# Nanobody mutations against a Chloroflexota AraC-type domain protein

The target is an AraC-type arabinose-binding/dimerisation domain-containing protein from Chloroflexota.

Target sequence: MRIERADPTADKGWHAGPWNSNLTISVGYANEGVDDPHVHKRITEIYLVARGTSEMRVEQETVTLEAGDMIIIDPGEAHTFLSSSPEYFHFVVHVPGLSADEAHAERSSVSRSRLGLR

Starting nanobody (VHH), numbered sequentially along the chain: QVQLQESGGGLVQPGGSLRLSCAASGFDFSRYAMYWVRQAPEKGLEWVSTIRSDGSKIYYKDSVKGRFTVSRDNAKNTLYLQMNSLKPEDAAQYYCARRDSYYPGDYYRGQGTQVTVSS

Predicted complex (target, then binder):
Amino acid sequence: MRIERADPTADKGWHAGPWNSNLTISVGYANEGVDDPHVHKRITEIYLVARGTSEMRVEQETVTLEAGDMIIIDPGEAHTFLSSSPEYFHFVVHVPGLSADEAHAERSSVSRSRLGLR
Amino acid sequence: QVQLQESGGGLVQPGGSLRLSCAASGFDFSRYAMYWVRQAPEKGLEWVSTIRSDGSKIYYKDSVKGRFTVSRDNAKNTLYLQMNSLKPEDAAQYYCARRDSYYPGDYYRGQGTQVTVSS
């Protein structure tokens, strides 16, 4: 049995993945909906909202997520968070879980204009 | 690319004050929580404080509570640390930091600014 606890003093962090476990996925968390616009070539991202609300932009669509919601971002779908509520908390799962070097190599930053944002 | 530049360090006597500043560029500063971390000689990085992206929540290491105040000005892309009642154990290289989005959760940080406390 293994318990991983979120750090409330951080905006986000990672619980487990290939670097510290035998898992084939990586599992992280966030206390804020924050990231730069980006796309993954290999990783499917799954967001599981546990508390509060957020807005995401995925390609040209804006979606609102609340507690209990899950969104699956397929490889090749550019996305970013637009906002989140003060009490926001989510888990994120990467499928597959990659090493840090592999994850950096397969991720690309994209312009806000790719998402139809100013 | 993420760029962070700290300033405001110096030599002070015990009980003195310093105000550190950090200029940020290369990312949307208003969207990220920011951190102050420090490193004394031959020691690892030590977390000092966190301020959320909009300033709504602020956290301090217990040993600096009541003496240090972090703030941010999102219009100027600047992070601040007001340090009062400085003690010899506060002497360190101070870094403004943002977390890396990827494992193992390292920091993007600048070159730091030195705080020296001596009688």

The structures here are computed, so every effect on binding is a prediction rather than a measurement.

## Step 1: p.Tyr103Met

With p.Tyr103Met in CDR3, the nanobody is predicted to bind about as well as before, so the parent sequence stays. The tyrosine lies against target Trp14, Trp19, Ser26, Ala100 and Ala103 and hydrogen-bonds to His94. Methionine keeps only Ala100, and binder Tyr32 also loses contacts, which suggests that the tyrosine contributes less than its footprint implies.

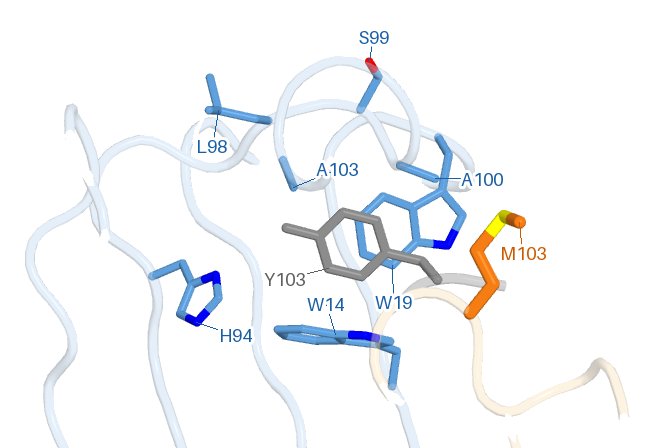
The p.Tyr103Met site, with the old side chain gray, the new one orange, and target residues including Trp14, Trp19, His94 and Ala100 blue. In every panel, a dashed line is a polar contact in that particular model; the text follows the consensus of the predictions, so the two can differ.

## Step 2: p.Arg52Ile

The CDR2 mutant p.Arg52Ile is predicted to bind far worse. Arginine hydrogen-bonds to the backbone of target Pro8 and Asn31 and rests against Asn31 and Glu32. Isoleucine's side chain cannot donate hydrogen bonds, a plausible cause, although the mutant has no reliable pose to inspect.

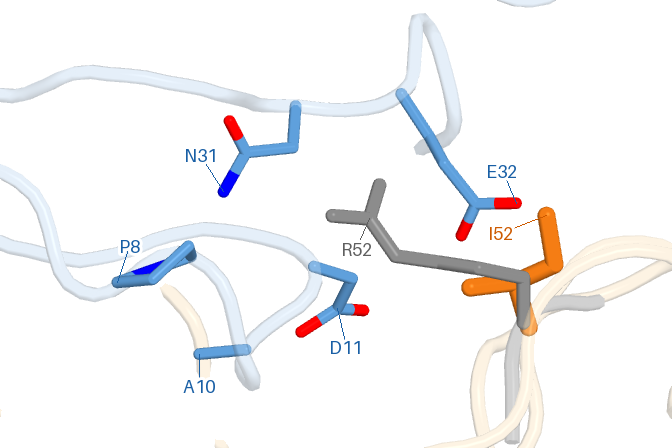
The p.Arg52Ile site beside target Pro8, Asn31 and Glu32.

## Step 3: p.Tyr103Arg

Predicted binding is essentially unchanged by p.Tyr103Arg, which is not kept. Arginine exchanges the ring's contacts for a salt bridge to target Asp101, while binder Arg99 gains a hydrogen bond to the backbone of target Lys12. The polar gains may offset the lost packing.

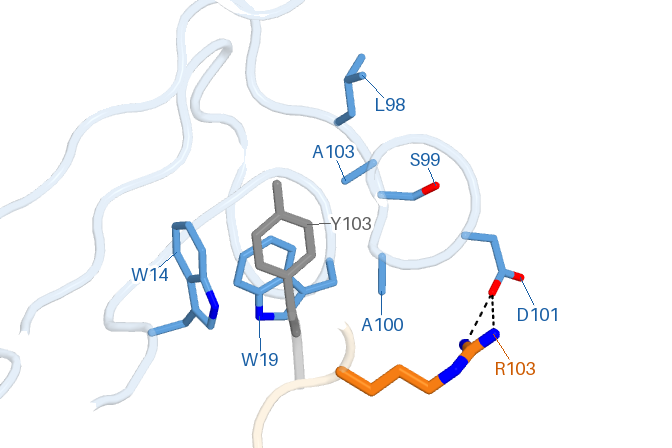
The p.Tyr103Arg site with target Trp14, Trp19 and Asp101.

## Step 4: p.Tyr35His

In CDR1, p.Tyr35His gives a nanobody that is predicted to bind worse. Tyrosine sits against target Ala10 and hydrogen-bonds to both the backbone and side chain of Asp11. Histidine, probably too short to do the same, only grazes target Thr9 and Asp11. Binder Tyr32 and Ala33 lose packing too, and new CDR3 contacts with target Ala103 and His104 do not make up the difference.

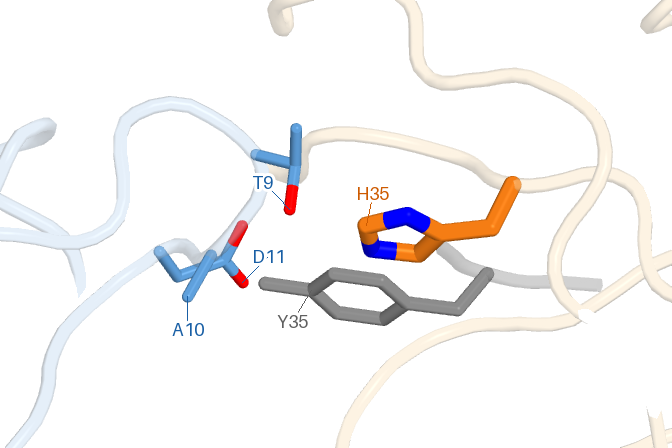
The p.Tyr35His site facing target Thr9, Ala10 and Asp11.

## Step 5: p.Thr50Ile

The p.Thr50Ile mutant is predicted to bind far worse. This CDR2 threonine touches target Thr9 and hydrogen-bonds to its backbone, whereas the isoleucine variant cannot be placed with confidence. Replacing the hydroxyl with a larger nonpolar group removes the bonding partner and may also crowd the target loop.

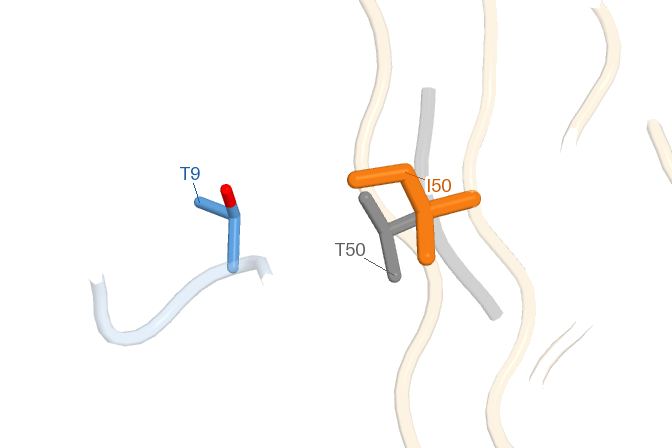
The p.Thr50Ile site next to target Thr9.

## Step 6: p.Tyr35Leu

Carrying p.Tyr35Leu, the nanobody is predicted to bind far worse, and no dependable complex emerges. Leucine is hydrophobic but lacks the reach and hydroxyl with which tyrosine engages target Asp11, so a greasy side chain alone seems insufficient.

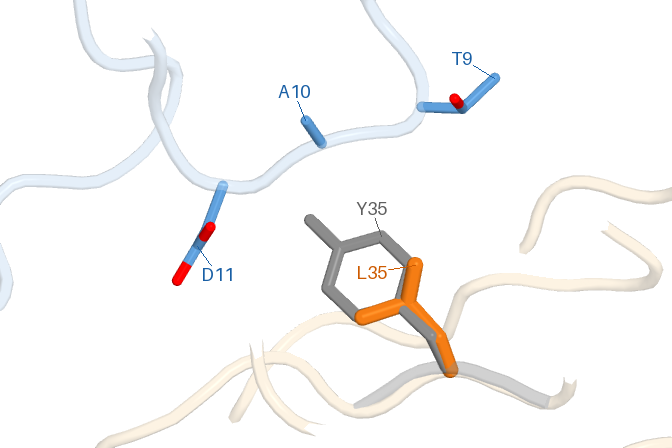
The p.Tyr35Leu site with target Thr9, Ala10 and Asp11.

## Step 7: p.Arg52Gly

The p.Arg52Gly variant is predicted to bind far worse than the parent sequence, and its placement is uncertain. Glycine leaves nothing to span target Pro8 and Asn31, and it may also loosen CDR2.

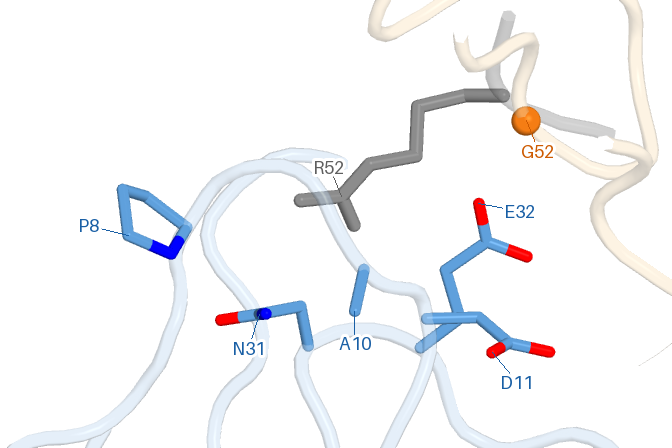
The p.Arg52Gly site near target Pro8, Asn31 and Glu32.

## Step 8: p.Arg52Ser

With p.Arg52Ser, the nanobody is predicted to bind far worse and finds no convincing pose. Serine can hydrogen-bond, but presumably falls well short of the target backbone that arginine reaches at Pro8 and Asn31.

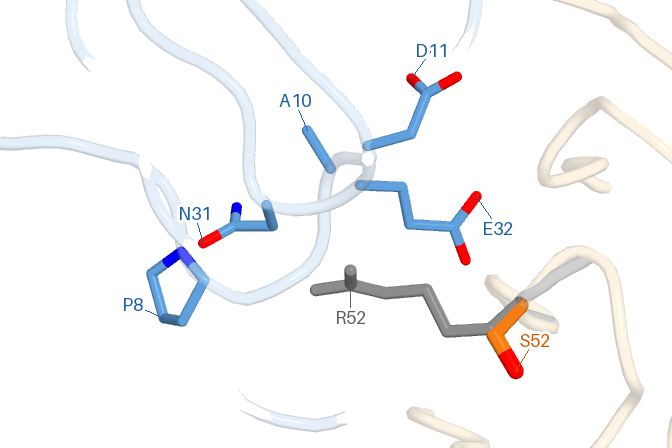
The p.Arg52Ser variant laid onto the parent sequence's pose, with target Pro8, Asn31 and Glu32.

## Step 9: p.Tyr102Trp

The CDR3 mutant p.Tyr102Trp is predicted to bind about equally well and is not carried forward. Both rings contact target Ala103 and His104, but tryptophan trades His40 and Arg107 for Trp14 and His94. Binder Tyr32 loses some packing, and binder Ser101 loses its hydrogen bond to target Lys12. The larger ring appears to redistribute contacts without net benefit.

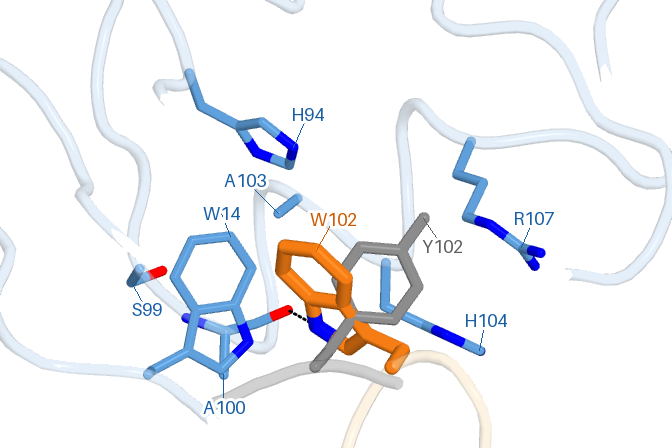
The p.Tyr102Trp site among target Trp14, His94, Ala103, His104 and Arg107.

## Step 10: p.Arg52Asn

The nanobody bearing p.Arg52Asn is predicted to bind far worse, with no trustworthy pose. An amide can donate hydrogen bonds, so the missing feature is probably arginine's length, its positive charge beside target Glu32, or both.

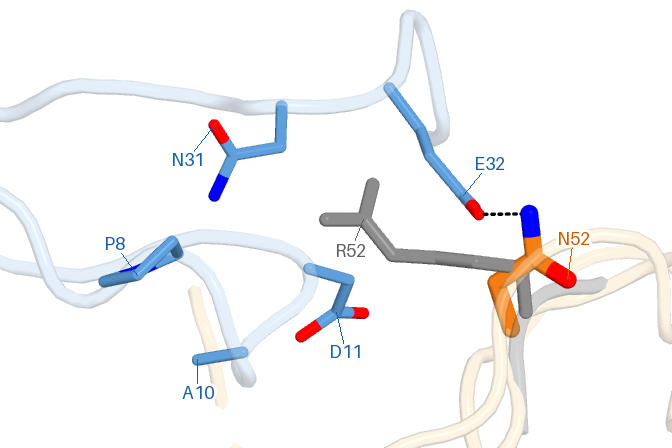
The p.Arg52Asn site with target Pro8, Asn31 and Glu32.

## Step 11: p.Tyr103Ser

After p.Tyr103Ser, predicted binding is much the same, and the parent sequence stands. Serine gives up the ring's packing and merely brushes target Ala100. Binder Tyr32 and Ser101 lose contacts, while binder Arg31 picks up target Val34. As with methionine and arginine, the tyrosine looks dispensable.

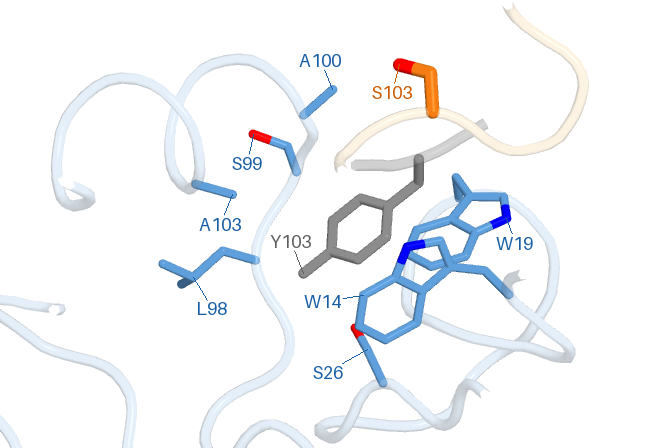
The p.Tyr103Ser site with target Trp14, Trp19, Ser26 and Ala100.

## Step 12: p.Arg99Asn

The CDR3 mutant p.Arg99Asn is predicted to bind better and becomes the parent sequence. Arginine only skims target Ala10, Asp11 and Lys12, whereas asparagine hydrogen-bonds to the Asp11 side chain and the Lys12 backbone. A compact amide seems to fit this loop more closely, and removing a positive charge near target Lys12 may help. Elsewhere, binder Arg31 gains packing with target Val34, and binder Tyr32 loses it with target Asp36.

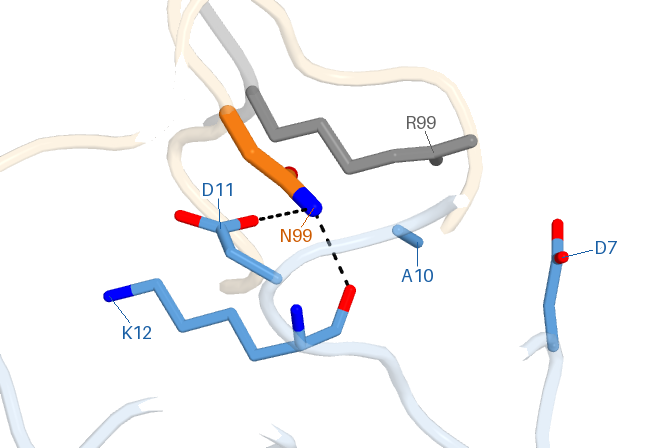
The p.Arg99Asn site beside target Ala10, Asp11 and Lys12.

## Step 13: p.Tyr35Met

Added to the new parent sequence, p.Tyr35Met yields a variant that is predicted to bind far worse and cannot be positioned reliably. Methionine is long and flexible, but has no hydroxyl to reproduce tyrosine's bonds to target Asp11, which likely explains the loss.

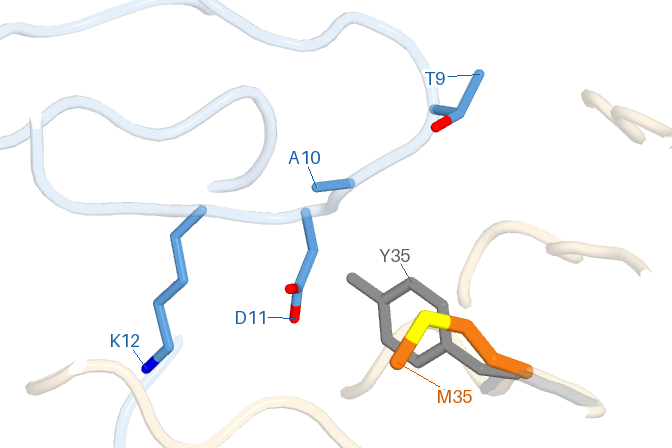
The p.Tyr35Met variant laid onto the parent sequence's pose, with target Thr9 through Lys12.

## Step 14: p.Arg52Thr

The p.Arg52Thr mutant is predicted to bind far worse, leaving its pose unresolved. In the current parent sequence, arginine bonds to the backbone of target Pro8 and leans on Glu32. Threonine, short and uncharged, probably cannot bridge those loops.

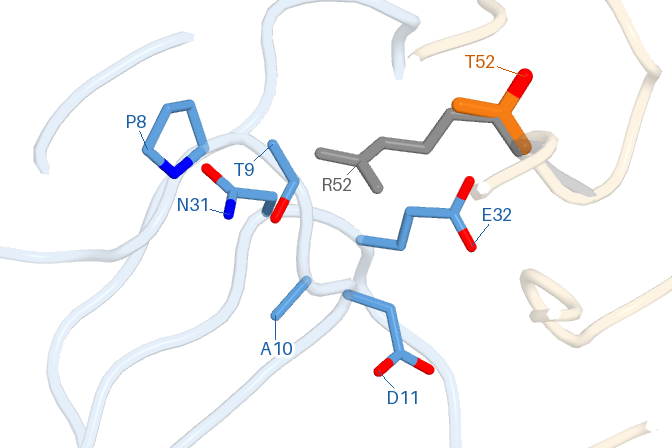
The p.Arg52Thr variant laid onto the parent sequence's pose, with target Pro8, Asn31 and Glu32.

## Step 15: p.Thr50Ser

With p.Thr50Ser, the nanobody is predicted to bind about the same, so threonine stays. Serine loses the packing against target Thr9 but keeps the backbone hydrogen bond, and binder Ser101 gains a bond to target Asp36. Set beside the isoleucine result, this suggests that a small hydroxyl-bearing residue matters more than threonine's methyl group.

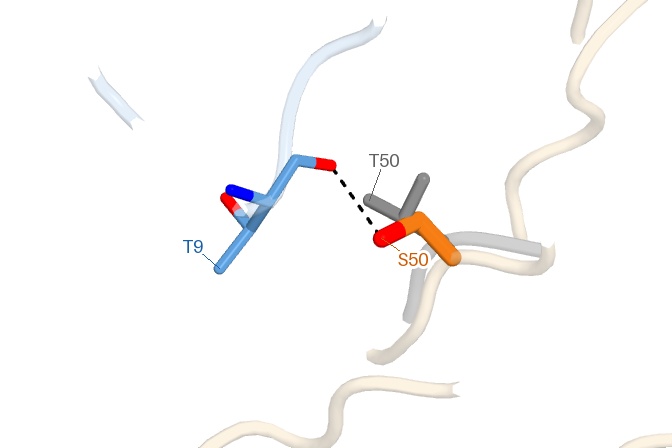
The p.Thr50Ser site next to target Thr9.

## Step 16: p.Tyr103Trp

The p.Tyr103Trp variant is predicted to bind better, and the mutation joins p.Arg99Asn in the parent sequence. In this background, tyrosine contacts only target Ala100. Tryptophan spreads across target Trp14, Trp19, Ser99, Ala100 and Ala103, and binder Ser101 gains a hydrogen bond to target Asp36. The broad indole plausibly covers this largely nonpolar patch well enough to add something that methionine, arginine and serine do not, though those were tried on the earlier parent sequence.

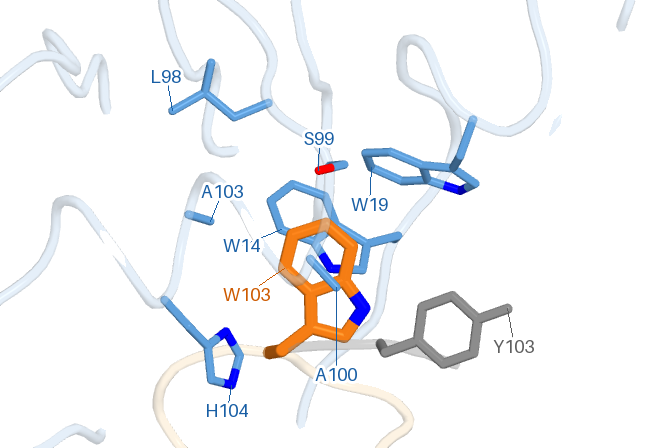
The p.Tyr103Trp site, with the old binder laid onto the new pose, near target Trp14, Trp19, Ala100 and Ala103.

## Step 17: p.Tyr35Met

In the Trp103 background, the p.Tyr35Met mutant is predicted to bind far worse. Methionine makes no lasting target contact, forfeiting tyrosine's hold on Ala10 and Asp11. Among other shifts, binder Arg52 loses a salt bridge to target Glu32, and binder Asn99 loses its bond to target Lys12 while settling against Asp11. Better CDR3 packing apparently cannot replace this tyrosine.

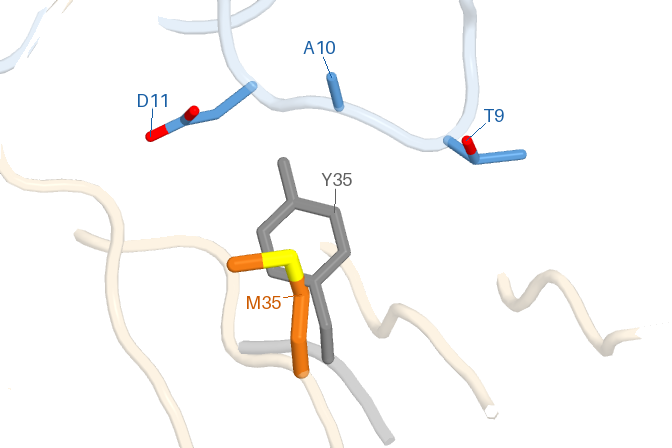
The p.Tyr35Met site facing target Thr9, Ala10 and Asp11.

## Step 18: p.Pro104Asp

With p.Pro104Asp in CDR3, the nanobody is predicted to bind better, and the mutation is kept. Proline lies against target Lys12, Gly13 and Trp14, yet aspartate has no persistent target contact. Binder Asn99 and Tyr102 gain packing with target Asp11 and Lys12, respectively.

Against that, binder Arg52 loses its bond to the target Ala10 backbone and its salt bridge to Glu32, binder Asn99 loses its bond to target Lys12, and binder Asp100 approaches the like-charged target Asp36. These contacts do not explain the improvement, although removing proline's backbone constraint may let CDR3 settle differently.

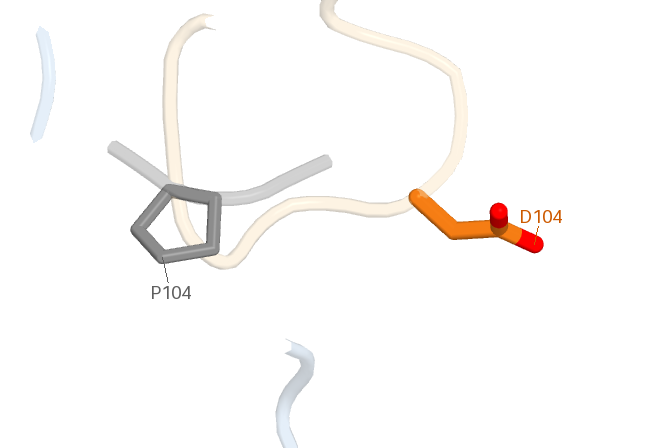
The p.Pro104Asp site, with the old binder laid onto the new pose and no target residue close enough to draw.

## The combination p.Arg99Asn + p.Tyr103Trp + p.Pro104Asp

The best design overall carries p.Arg99Asn + p.Tyr103Trp + p.Pro104Asp. It is predicted to bind far better than the starting nanobody, with a confidently modelled interface.

Final sequence: QVQLQESGGGLVQPGGSLRLSCAASGFDFSRYAMYWVRQAPEKGLEWVSTIRSDGSKIYYKDSVKGRFTVSRDNAKNTLYLQMNSLKPEDAAQYYCARNDSYWDGDYYRGQGTQVTVSS

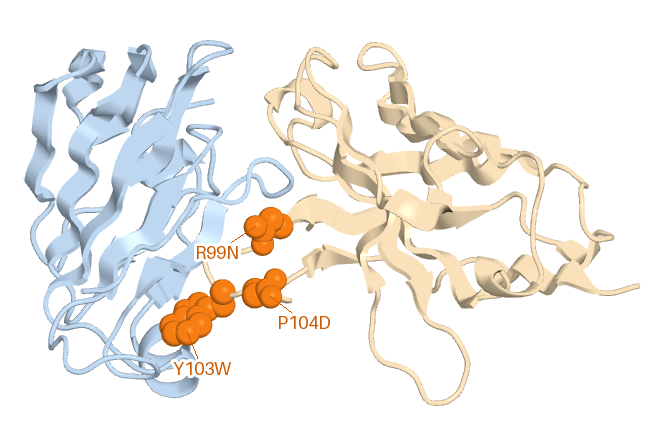
The whole final complex, with the target pale blue, the binder pale orange and the side chains that differ from the start as orange spheres.

The predictions favor a precise polar fit to the target's Pro8 to Lys12 stretch. On the binder, that means tyrosine at 35 for target Asp11, threonine or serine at 50 for the target Thr9 backbone, and arginine at 52 to reach from target Pro8 to Asn31 and Glu32. At binder position 99, asparagine is preferred to arginine. Binder Arg31, Tyr32 and Ser53 also bond to the target's Glu32 to Asp36 loop in the final model, but their importance is untested.

Further along CDR3, the predictions allow more freedom. Position 102 accepts tyrosine or tryptophan, position 103 tolerates varied chemistry but favors tryptophan against target Trp14 and Trp19, and position 104 favors aspartate over proline for uncertain reasons. The changes to avoid are a shorter, uncharged residue at 52, histidine or an aliphatic side chain at 35, and nonpolar bulk such as isoleucine at 50.